Minibinder substitutions against a bacterial DUF2218 domain

A phenylalanine in a loop, with an arginine beside it, was the most distinctive residue of this site on a bacterial DUF2218 domain-containing protein. The binder was a helical miniprotein of 84 residues.

Target sequence: MECFLADVKTEHAGSYLKQLCRHWGHKFPVEFTDEHGKIELPTATCVLDASAAALAVGLTVQDGGDAERMKQVVAEHLQRFGFRETLVFDWRAA

Starting binder: SNLTKEEKKAYELDQKNKIMTKALDFLEKALDKSSDKDYLSSVVDFVGHKRNYLYGPYWDDESSEGLKENNERFERLLERFKSQ

Here is the predicted structure of the unmutated complex.
């Protein structure tokens, strides 16, 4: 089981958190508030925490999951919601 | 068979493509006619949020030539806005 973190600098973290949680809530178990989200993907758990200056993204990938693919999928979706700015995902192992 | 279900989905996507094309036409005209960055920013927001609303259900599962063309066109118009 591998864990990854990214702190994405943005003033719009709450908006991106809600958009991602609503989007995947159609397919997967999701719980969220304005400031915290948890998404149960098939081989990973994605946790989101929004502050005024950053979106903190945590991704826990189960054994047999494709960690690089899961990081790419999460980043691509958030970047689509944040189309006005370039989001930087400096993923690091936790 | 899922022919009726698939036909409804294709029809809905075609209608969404037509709506999105009109929104992109509006953005393009705004970029052609105005240098007011606050106004253009609001039009970009309107069109970008509409794109996400209309196409969000298809990001993981479905593509069509119309959807692909509209997404590529939006990216070009967005780049045009950013480069001002």
């Amino acid at each position: 089981m591998e864990c990854f973190l990214a702190d994405v600098k943005t003033e719009h973290a709450g908006s991106y958190l809600k958009q991602l949680c609503r989007h995947w809530g159609h397919k997967f178990p999701v719980e969220f508030t304005d400031e915290h989200g948890k998404i149960e993907l098939p081989t990973a758990t994605c946790v989101l925490d929004a502050s005024a200056a950053a979106l903190a993204v945590g991704l826990t990938v189960q054994d047999g999951g494709d960690a690089e693919r899961m990081k790419q999928v999460v980043a691509e979706h958030l970047q689509r919601f944040g189309f006005r700015e370039t989001l930087v995902f400096d993923w690091r192992a936790a | 068979s899922n022919l009726t279900k698939e036909e409804k989905k294709a029809y809905e996507l075609d209608q969404k493509n037509k709506i999105m094309t009109k929104a992109l036409d509006f953005l393009e005209k705004a970029l052609d006619k105005s240098s007011d960055k606050d106004y253009l920013s609001s039009v970009v927001d309107f069109v970008g949020h509409k794109r996400n609303y209309l196409y969000g259900p298809y990001w993981d599962d479905e593509s069509s030539e119309g959807l692909k063309e509209n997404n590529e066109r939006f990216e070009r118009l967005l780049e045009r806005f950013k480069s001002q």

All structures and outcomes here came from computational prediction, and none was measured at the bench. In the starting model, the binder's second helix met the target's Arg80 and Arg84, the following loop reached His23, Lys27, His77, Arg80 and Phe81, and the third helix rested on the loop phenylalanine, Phe83. Each mutant was built from and compared with the best design so far, called the reference. Substitutions always refer to the binder.

1. The G56N, W59E mutant was predicted to be affinity-lowering. In the binder's loop, Gly56 had only grazed the target's His23, while Trp59 had lain against its His77, Arg80 and Phe81. No reliable pose emerged. Replacing a broad ring with a carboxylate probably removed useful packing, although Asn56 could have contributed.

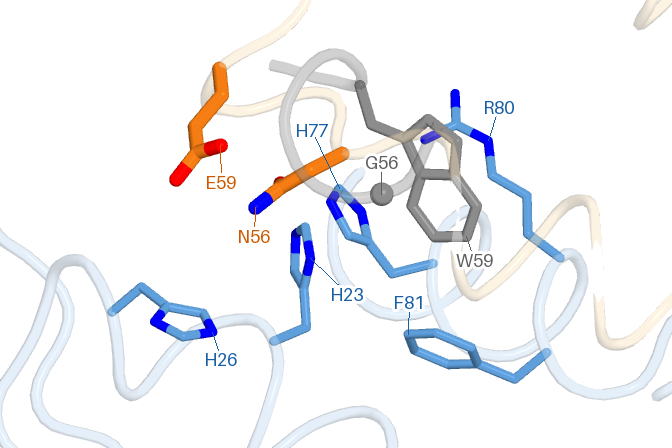
W59E and G56N laid onto the earlier pose near target His23, His77, Arg80 and Phe81, with old side chains gray, new ones orange and target residues blue. Only one of the repeated predictions is pictured each time, with dashes for its possible hydrogen bonds; some don't hold up in repeat predictions, and the text doesn't count them.

2. With K50R and G56E, the mutant outperformed the reference in predicted binding. Position 50, in the second helix, made no lasting contact as lysine or arginine. Glu56 packed against the target's His23, which glycine had hardly reached. That added contact was the likelier source of the gain, though untested alone, and both substitutions were carried forward.

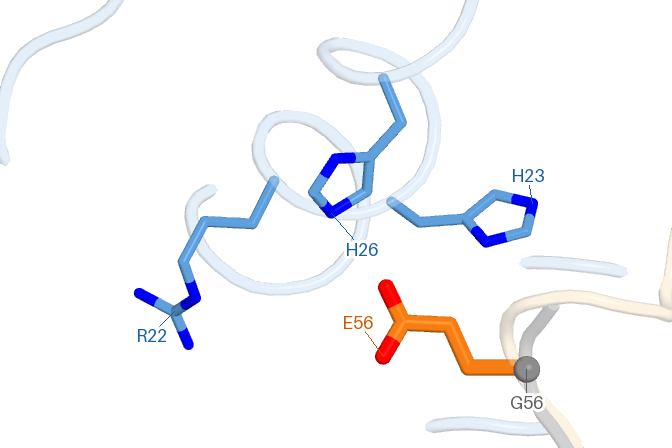
G56E beside target Arg22, His23 and His26.

3. As a result of E62Q and F74Q, predicted affinity fell sharply. Glu62 in the binder's loop had held no stable contact, but Phe74 in the third helix had packed on the target's Phe83. The mutant could not be placed with confidence, perhaps because a polar amide made a poor partner for that aromatic ring.

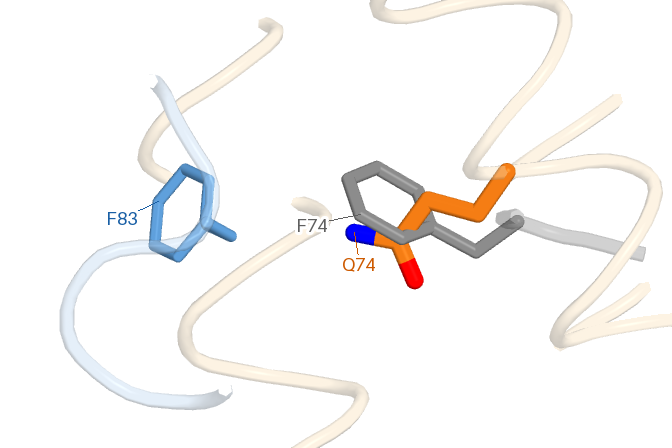
F74Q beside target Phe83.

4. The E56N, D60Y mutant was classed as strongly affinity-lowering in the prediction. Glu56 had packed on the target's His23, and Asp60 had hydrogen-bonded to its His23, Trp24 and His77 and formed a salt bridge with its Lys27. The pose became uncertain. Removing these loop acids plausibly weakened the match to a basic, histidine-rich surface.

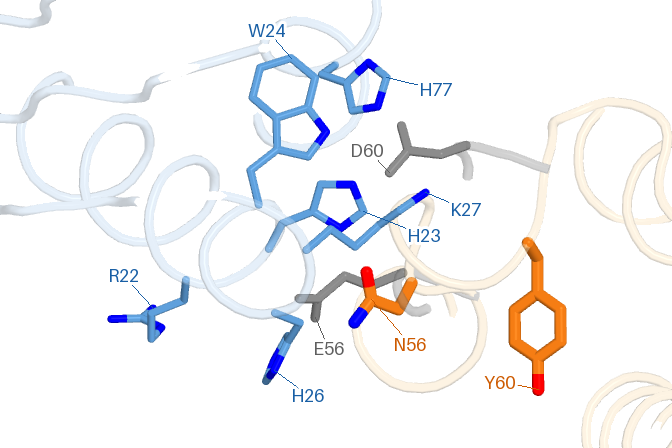
D60Y and E56N laid onto the earlier pose near target His23, Trp24, Lys27 and His77.

5. N52F left the reference as by far the better predicted binder. Asn52, in the second helix, had hydrogen-bonded to the backbone of the target's Arg80, and the mutant found no dependable pose. This lone substitution suggested a need for a compact polar group, since phenylalanine added bulk and could not make that bond.

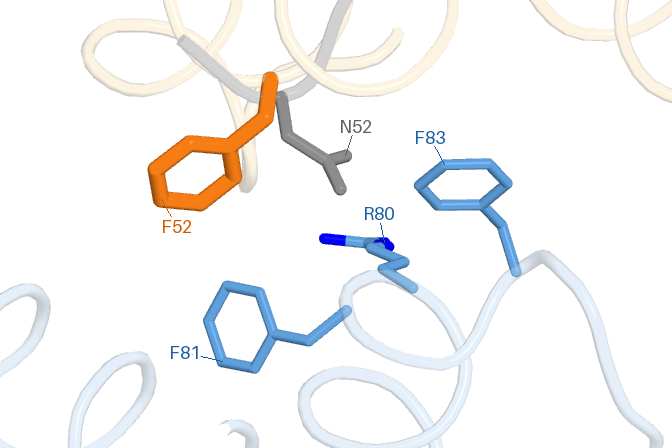
N52F near target Arg80, Phe81 and Phe83.

6. With N52Y and F74V, computed affinity dropped steeply. The reference had used Asn52 to bond to the target's Arg80 backbone and Phe74 to cover its Phe83; the mutant had no trustworthy placement. Tyrosine may have been too large despite its hydroxyl, and valine too short, but their effects could not be separated.

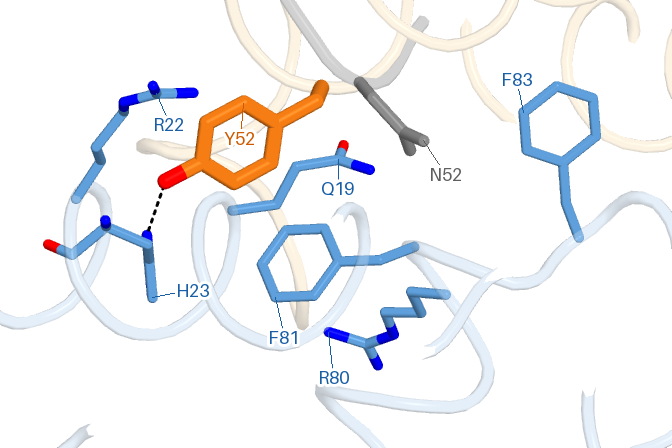
N52Y near target Gln19, Arg80, Phe81 and Phe83.

7. The S41D, W59Y, D60V mutant was modelled as affinity-lowering. Ser41, in the second helix, had hydrogen-bonded to the target's Arg84. Trp59 had covered the target's His23, His77, Arg80 and Phe81, and Asp60 had made polar contacts including the bridge to Lys27. The pose was unresolved. A smaller ring and a lost acid in the loop could have masked any benefit from placing aspartate near an arginine.

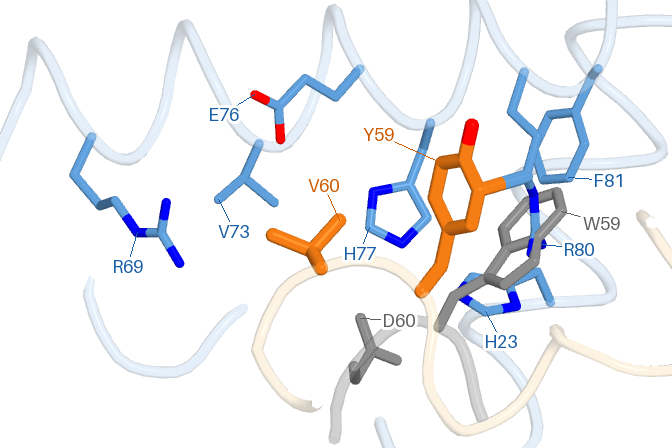
W59Y and D60V near target His23, His77, Arg80 and Phe81.

8. Given Y55F, P57E and L78Y, the mutant was expected to outbind the reference. Positions 55 and 57, where the second helix met the loop, had lacked persistent contacts. Phe55 now packed on the target's Arg80 and Phe81 and bonded through its own backbone to His23, while Glu57 hydrogen-bonded to the target's His26. Tyr78, in the third helix, kept leucine's contact with the target's Phe83 and also reached Arg84.

Elsewhere, binder Asn52 switched from the target's Arg80 backbone to Gln19, and binder Arg51 settled against Arg80 despite their like charges. Binder His49 and Glu56 lost their packing on Phe83 and His23, respectively. Broader coverage apparently outweighed these costs, and all three substitutions were kept.

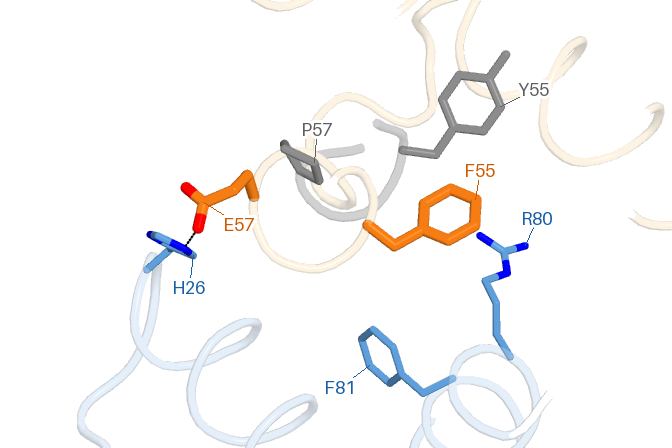
Y55F and P57E beside target His26, Arg80 and Phe81.

9. R51K, E56S and W59F together decreased predicted affinity. Lys51 kept the hydrogen bond to the target's Arg80 backbone but lost arginine's packing there. Ser56 retained backbone bonds but gave up glutamate's salt bridge to the target's Arg22 and packing on Gln19. Phe59 touched the target's His23 and Lys27, leaving His77 and Arg80, and binder Asn52 lost its bond to Gln19. The shorter side chains seemed to reach less of the site.

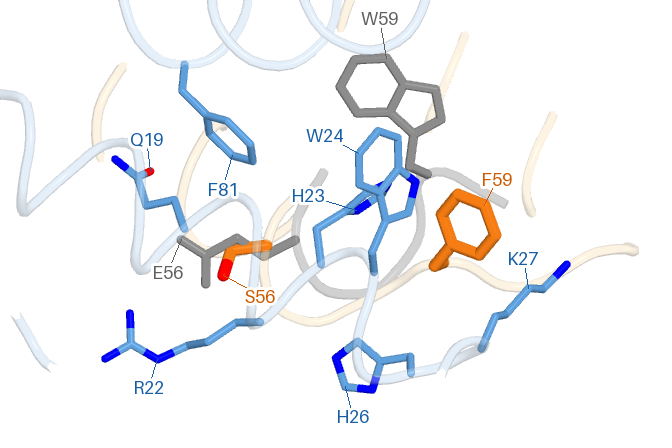
E56S and W59F near target Gln19, Arg22, His23 and Lys27.

10. The F55Y, F74N mutant was predicted to be severely affinity-lowering. Phe55 had packed on the target's Arg80 and Phe81, and Phe74 on its Phe83; no convincing pose remained. Earlier references had tolerated Tyr55, so suspicion fell more on the small polar Asn74, without proof.

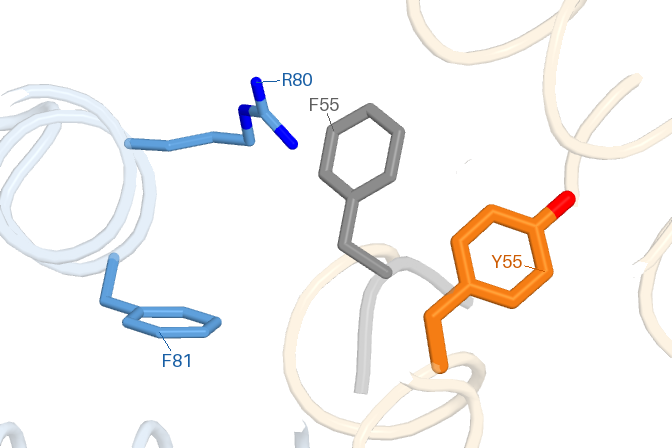
F55Y beside target Arg80 and Phe81.

11. Against R51V, N71M and F74Y, the reference remained much the stronger predicted binder. Arg51 had packed on the target's Arg80 and bonded to its backbone, Asn71 in the third helix had brushed the same residue, and Phe74 had met Phe83. The mutant's placement was unreliable. Valine could not supply arginine's reach or side-chain bond, so the result did not establish whether Tyr74 was tolerable.

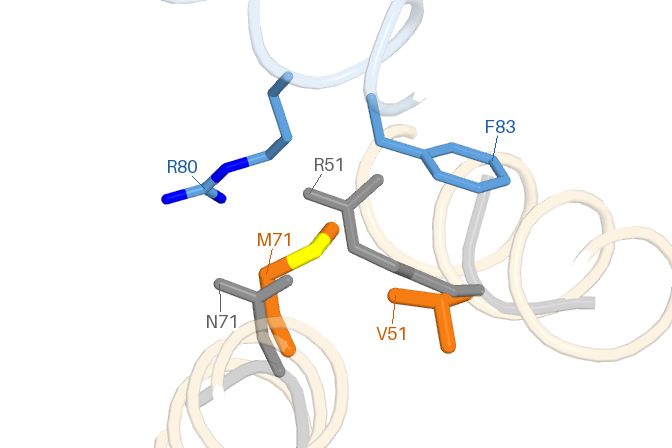
R51V and N71M laid onto the earlier pose near target Arg80 and Phe83.

12. As a result of N71S and Y78F, modelled affinity declined. Ser71 lost asparagine's faint contact with the target's Arg80. Phe78 still packed on the target's Phe83 but no longer on Arg84. The tyrosine hydroxyl may have helped by extending the ring toward that arginine, though neither substitution was tested separately.

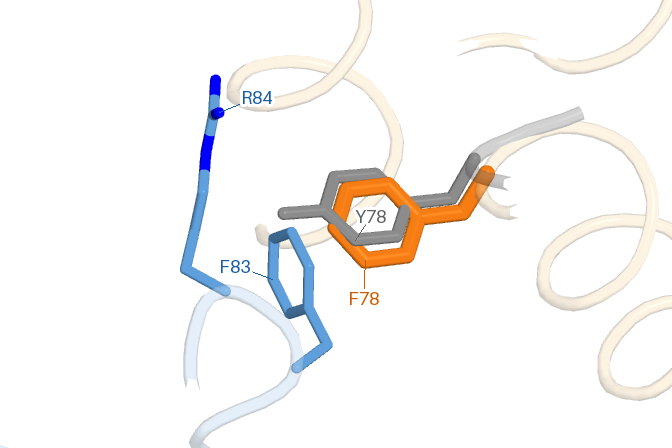
Y78F beside target Phe83 and Arg84.

13. S41D alone was predicted to be affinity-enhancing. Aspartate preserved the backbone hydrogen bond to the target's Arg84 and replaced serine's side-chain bond with a salt bridge. The like-charge approach of binder Arg51 to target Arg80 also disappeared. Charge pairing probably explained the gain, and implied that mutant 7 had suffered from its loop substitutions. Asp41 was carried forward.

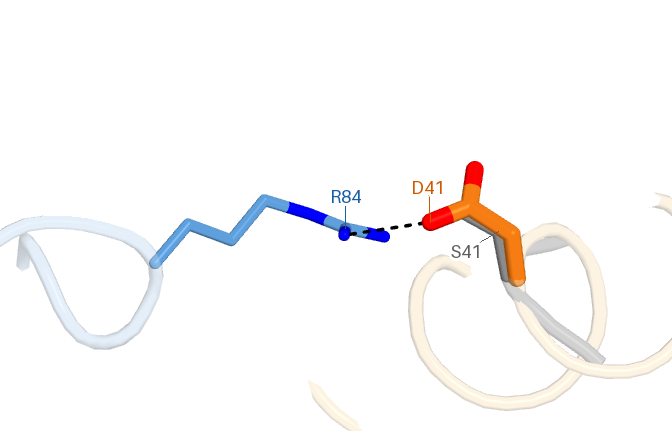
S41D beside target Arg84.

14. With D45W and E57L, the reference was expected to bind far better than the mutant. Asp45, one helical turn from Asp41, had also formed a salt bridge with the target's Arg84, whereas Glu57 by now only skimmed its His26. No pose was well defined. A bulky neutral ring replacing Arg84's acidic partner was the more plausible cause.

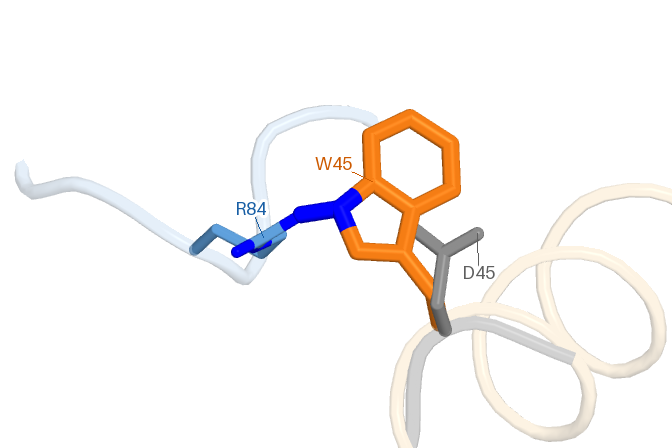
D45W beside target Arg84.

15. Following D41S and E56S, computed affinity decreased greatly. Ser41 reduced the salt bridge with the target's Arg84 to hydrogen bonding, and binder Tyr78 lost its packing on that arginine. Glu56 had packed on the target's Gln19 and Phe81 and bonded through its backbone to His23; serine made only glancing contacts. The loss exceeded the earlier gain from S41D, suggesting that position 56 mattered too.

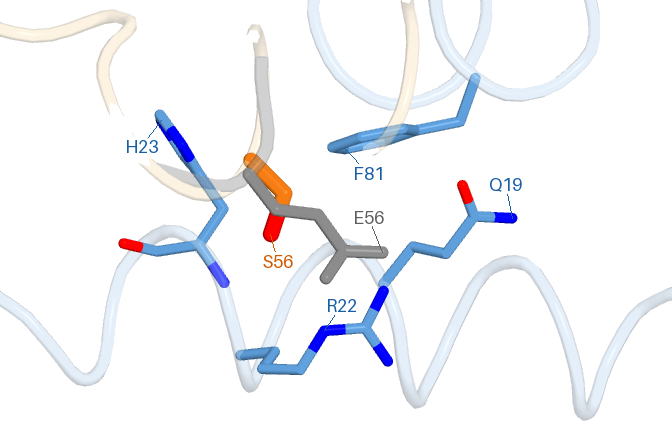
E56S near target Gln19, Arg22, His23 and Phe81.

16. The D41Y, E56K, F74V mutant came out as strongly affinity-lowering in the model. The original residues had engaged the target's Arg84, its Gln19, His23 and Phe81, and its Phe83, respectively. The mutant had no credible pose. It removed an acid, put a positive charge near the target's Arg22 and shortened a hydrophobic side chain, any of which could have hurt.

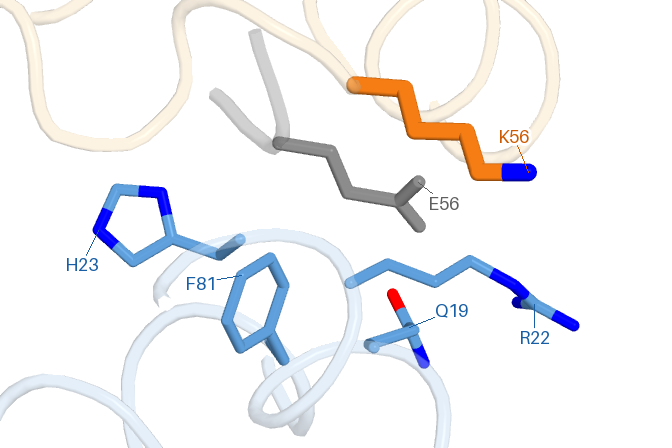
E56K laid onto the earlier pose near target Gln19, Arg22, His23 and Phe81.

17. With A23L and G66K, the mutant far outperformed the reference in predicted binding. Neither binder position, 23 in the first helix or 66 in the third, contacted the target consistently before or after. Binder His49 regained packing on target Phe83, Glu56 hydrogen-bonded to target His26, and Arg51 again approached the like charge of target Arg80. Binder Asp41 and Phe55 lost backbone bonds, and Asn52 its packing on target Phe81.

These shifts did not explain so large a gain. Leucine may have filled out the binder's core, and lysine generally suits a helix better than glycine. Both substitutions were retained.

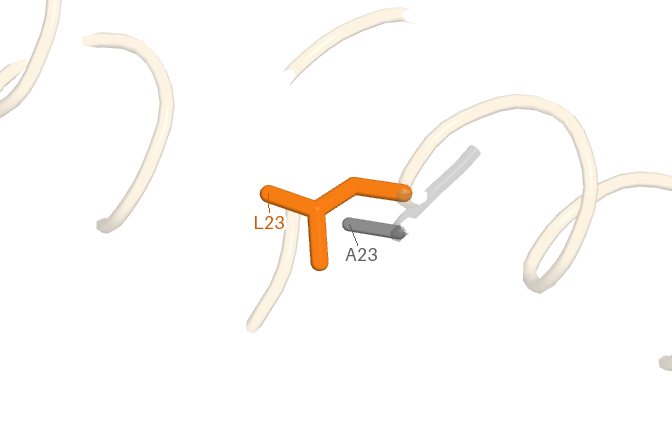
A23L in the binder, with no target residue close enough to be drawn.

18. With W59A, E75L and S83K, predicted affinity held about level. Trp59 had covered the target's His23, Glu76, His77 and Arg80, whereas Ala59 touched only Lys27. In the third helix, Leu75 newly grazed the target's Phe83, and binder position 83 stayed out of contact. Binder Phe55 and Asn52 regained packing on the target's Arg80 and Phe81, respectively, while His49 left Phe83. This rearrangement may have offset the missing ring. The reference was unchanged.

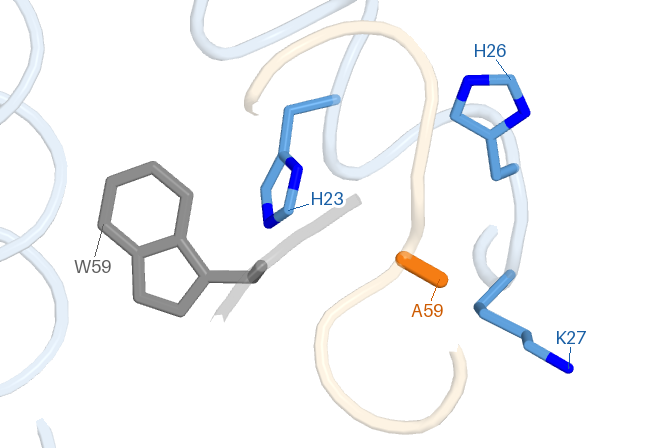
W59A near target His23, His26 and Lys27, with the old binder laid onto the new pose.

19. W59A by itself was predicted to be strongly affinity-lowering. Alanine again exchanged tryptophan's broad packing for contact with the target's Lys27. Despite small gains at binder Asp41 and Asn52, Asp60 lost a salt bridge to target Arg80, Glu56 its bond to His26, and His49 its packing on Phe83. The ring thus appeared to support neighbouring contacts too. E75L, S83K or both had evidently compensated in mutant 18, although their own contacts hardly showed how.

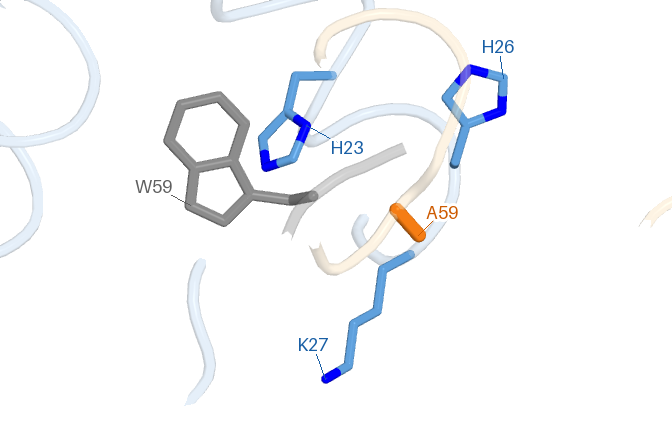
W59A alone near target His23, His26 and Lys27, with the old binder laid onto the new pose.

The best design overall was mutant 17, carrying A23L, S41D, K50R, Y55F, G56E, P57E, G66K and L78Y. Its interface was modelled with confidence, and it was predicted to bind far better than the starting design.

Final binder: SNLTKEEKKAYELDQKNKIMTKLLDFLEKALDKSSDKDYLDSVVDFVGHRRNYLFEEYWDDESSEKLKENNERFERLYERFKSQ

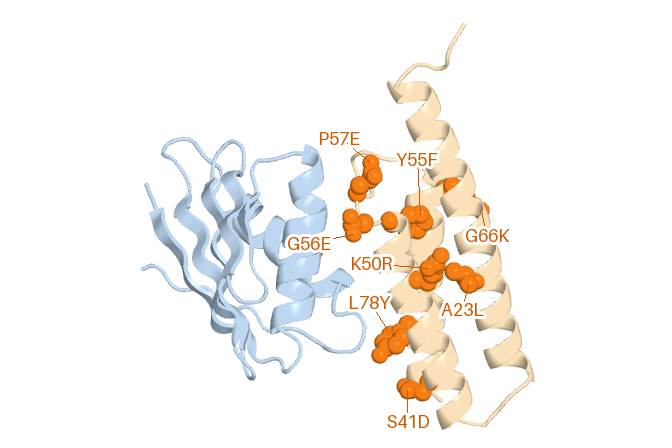
The final complex, with the target pale blue, the binder pale orange and side chains that differ from the start as orange spheres.

The predictions favored acids facing this target's basic residues. Binder Asp41 and Asp45 paired with target Arg84, and loop residues Glu56, Asp60 and Glu62 with target Arg22, Arg80 and Lys27, respectively, while Glu57 lay against His26. They also favored aromatic packing: binder Phe74, Tyr78 and His49 around target Phe83, and Trp59 across target His23, Glu76, His77 and Arg80. Binder position 52 suited a compact amide, finally bonded to target Gln19 and the Phe81 backbone, and position 51 a long side chain able to bond to the Arg80 backbone. Leu23 with Lys66, away from the interface, was also favored.

The predictions argued against a ring at binder position 52, shrinking Trp59 without compensation, replacing Phe74, and removing the acids at 41, 45, 56 or 60. The evidence was clearest for positions 41, 52 and 59, which were tested singly; the rest was inferred from combined substitutions.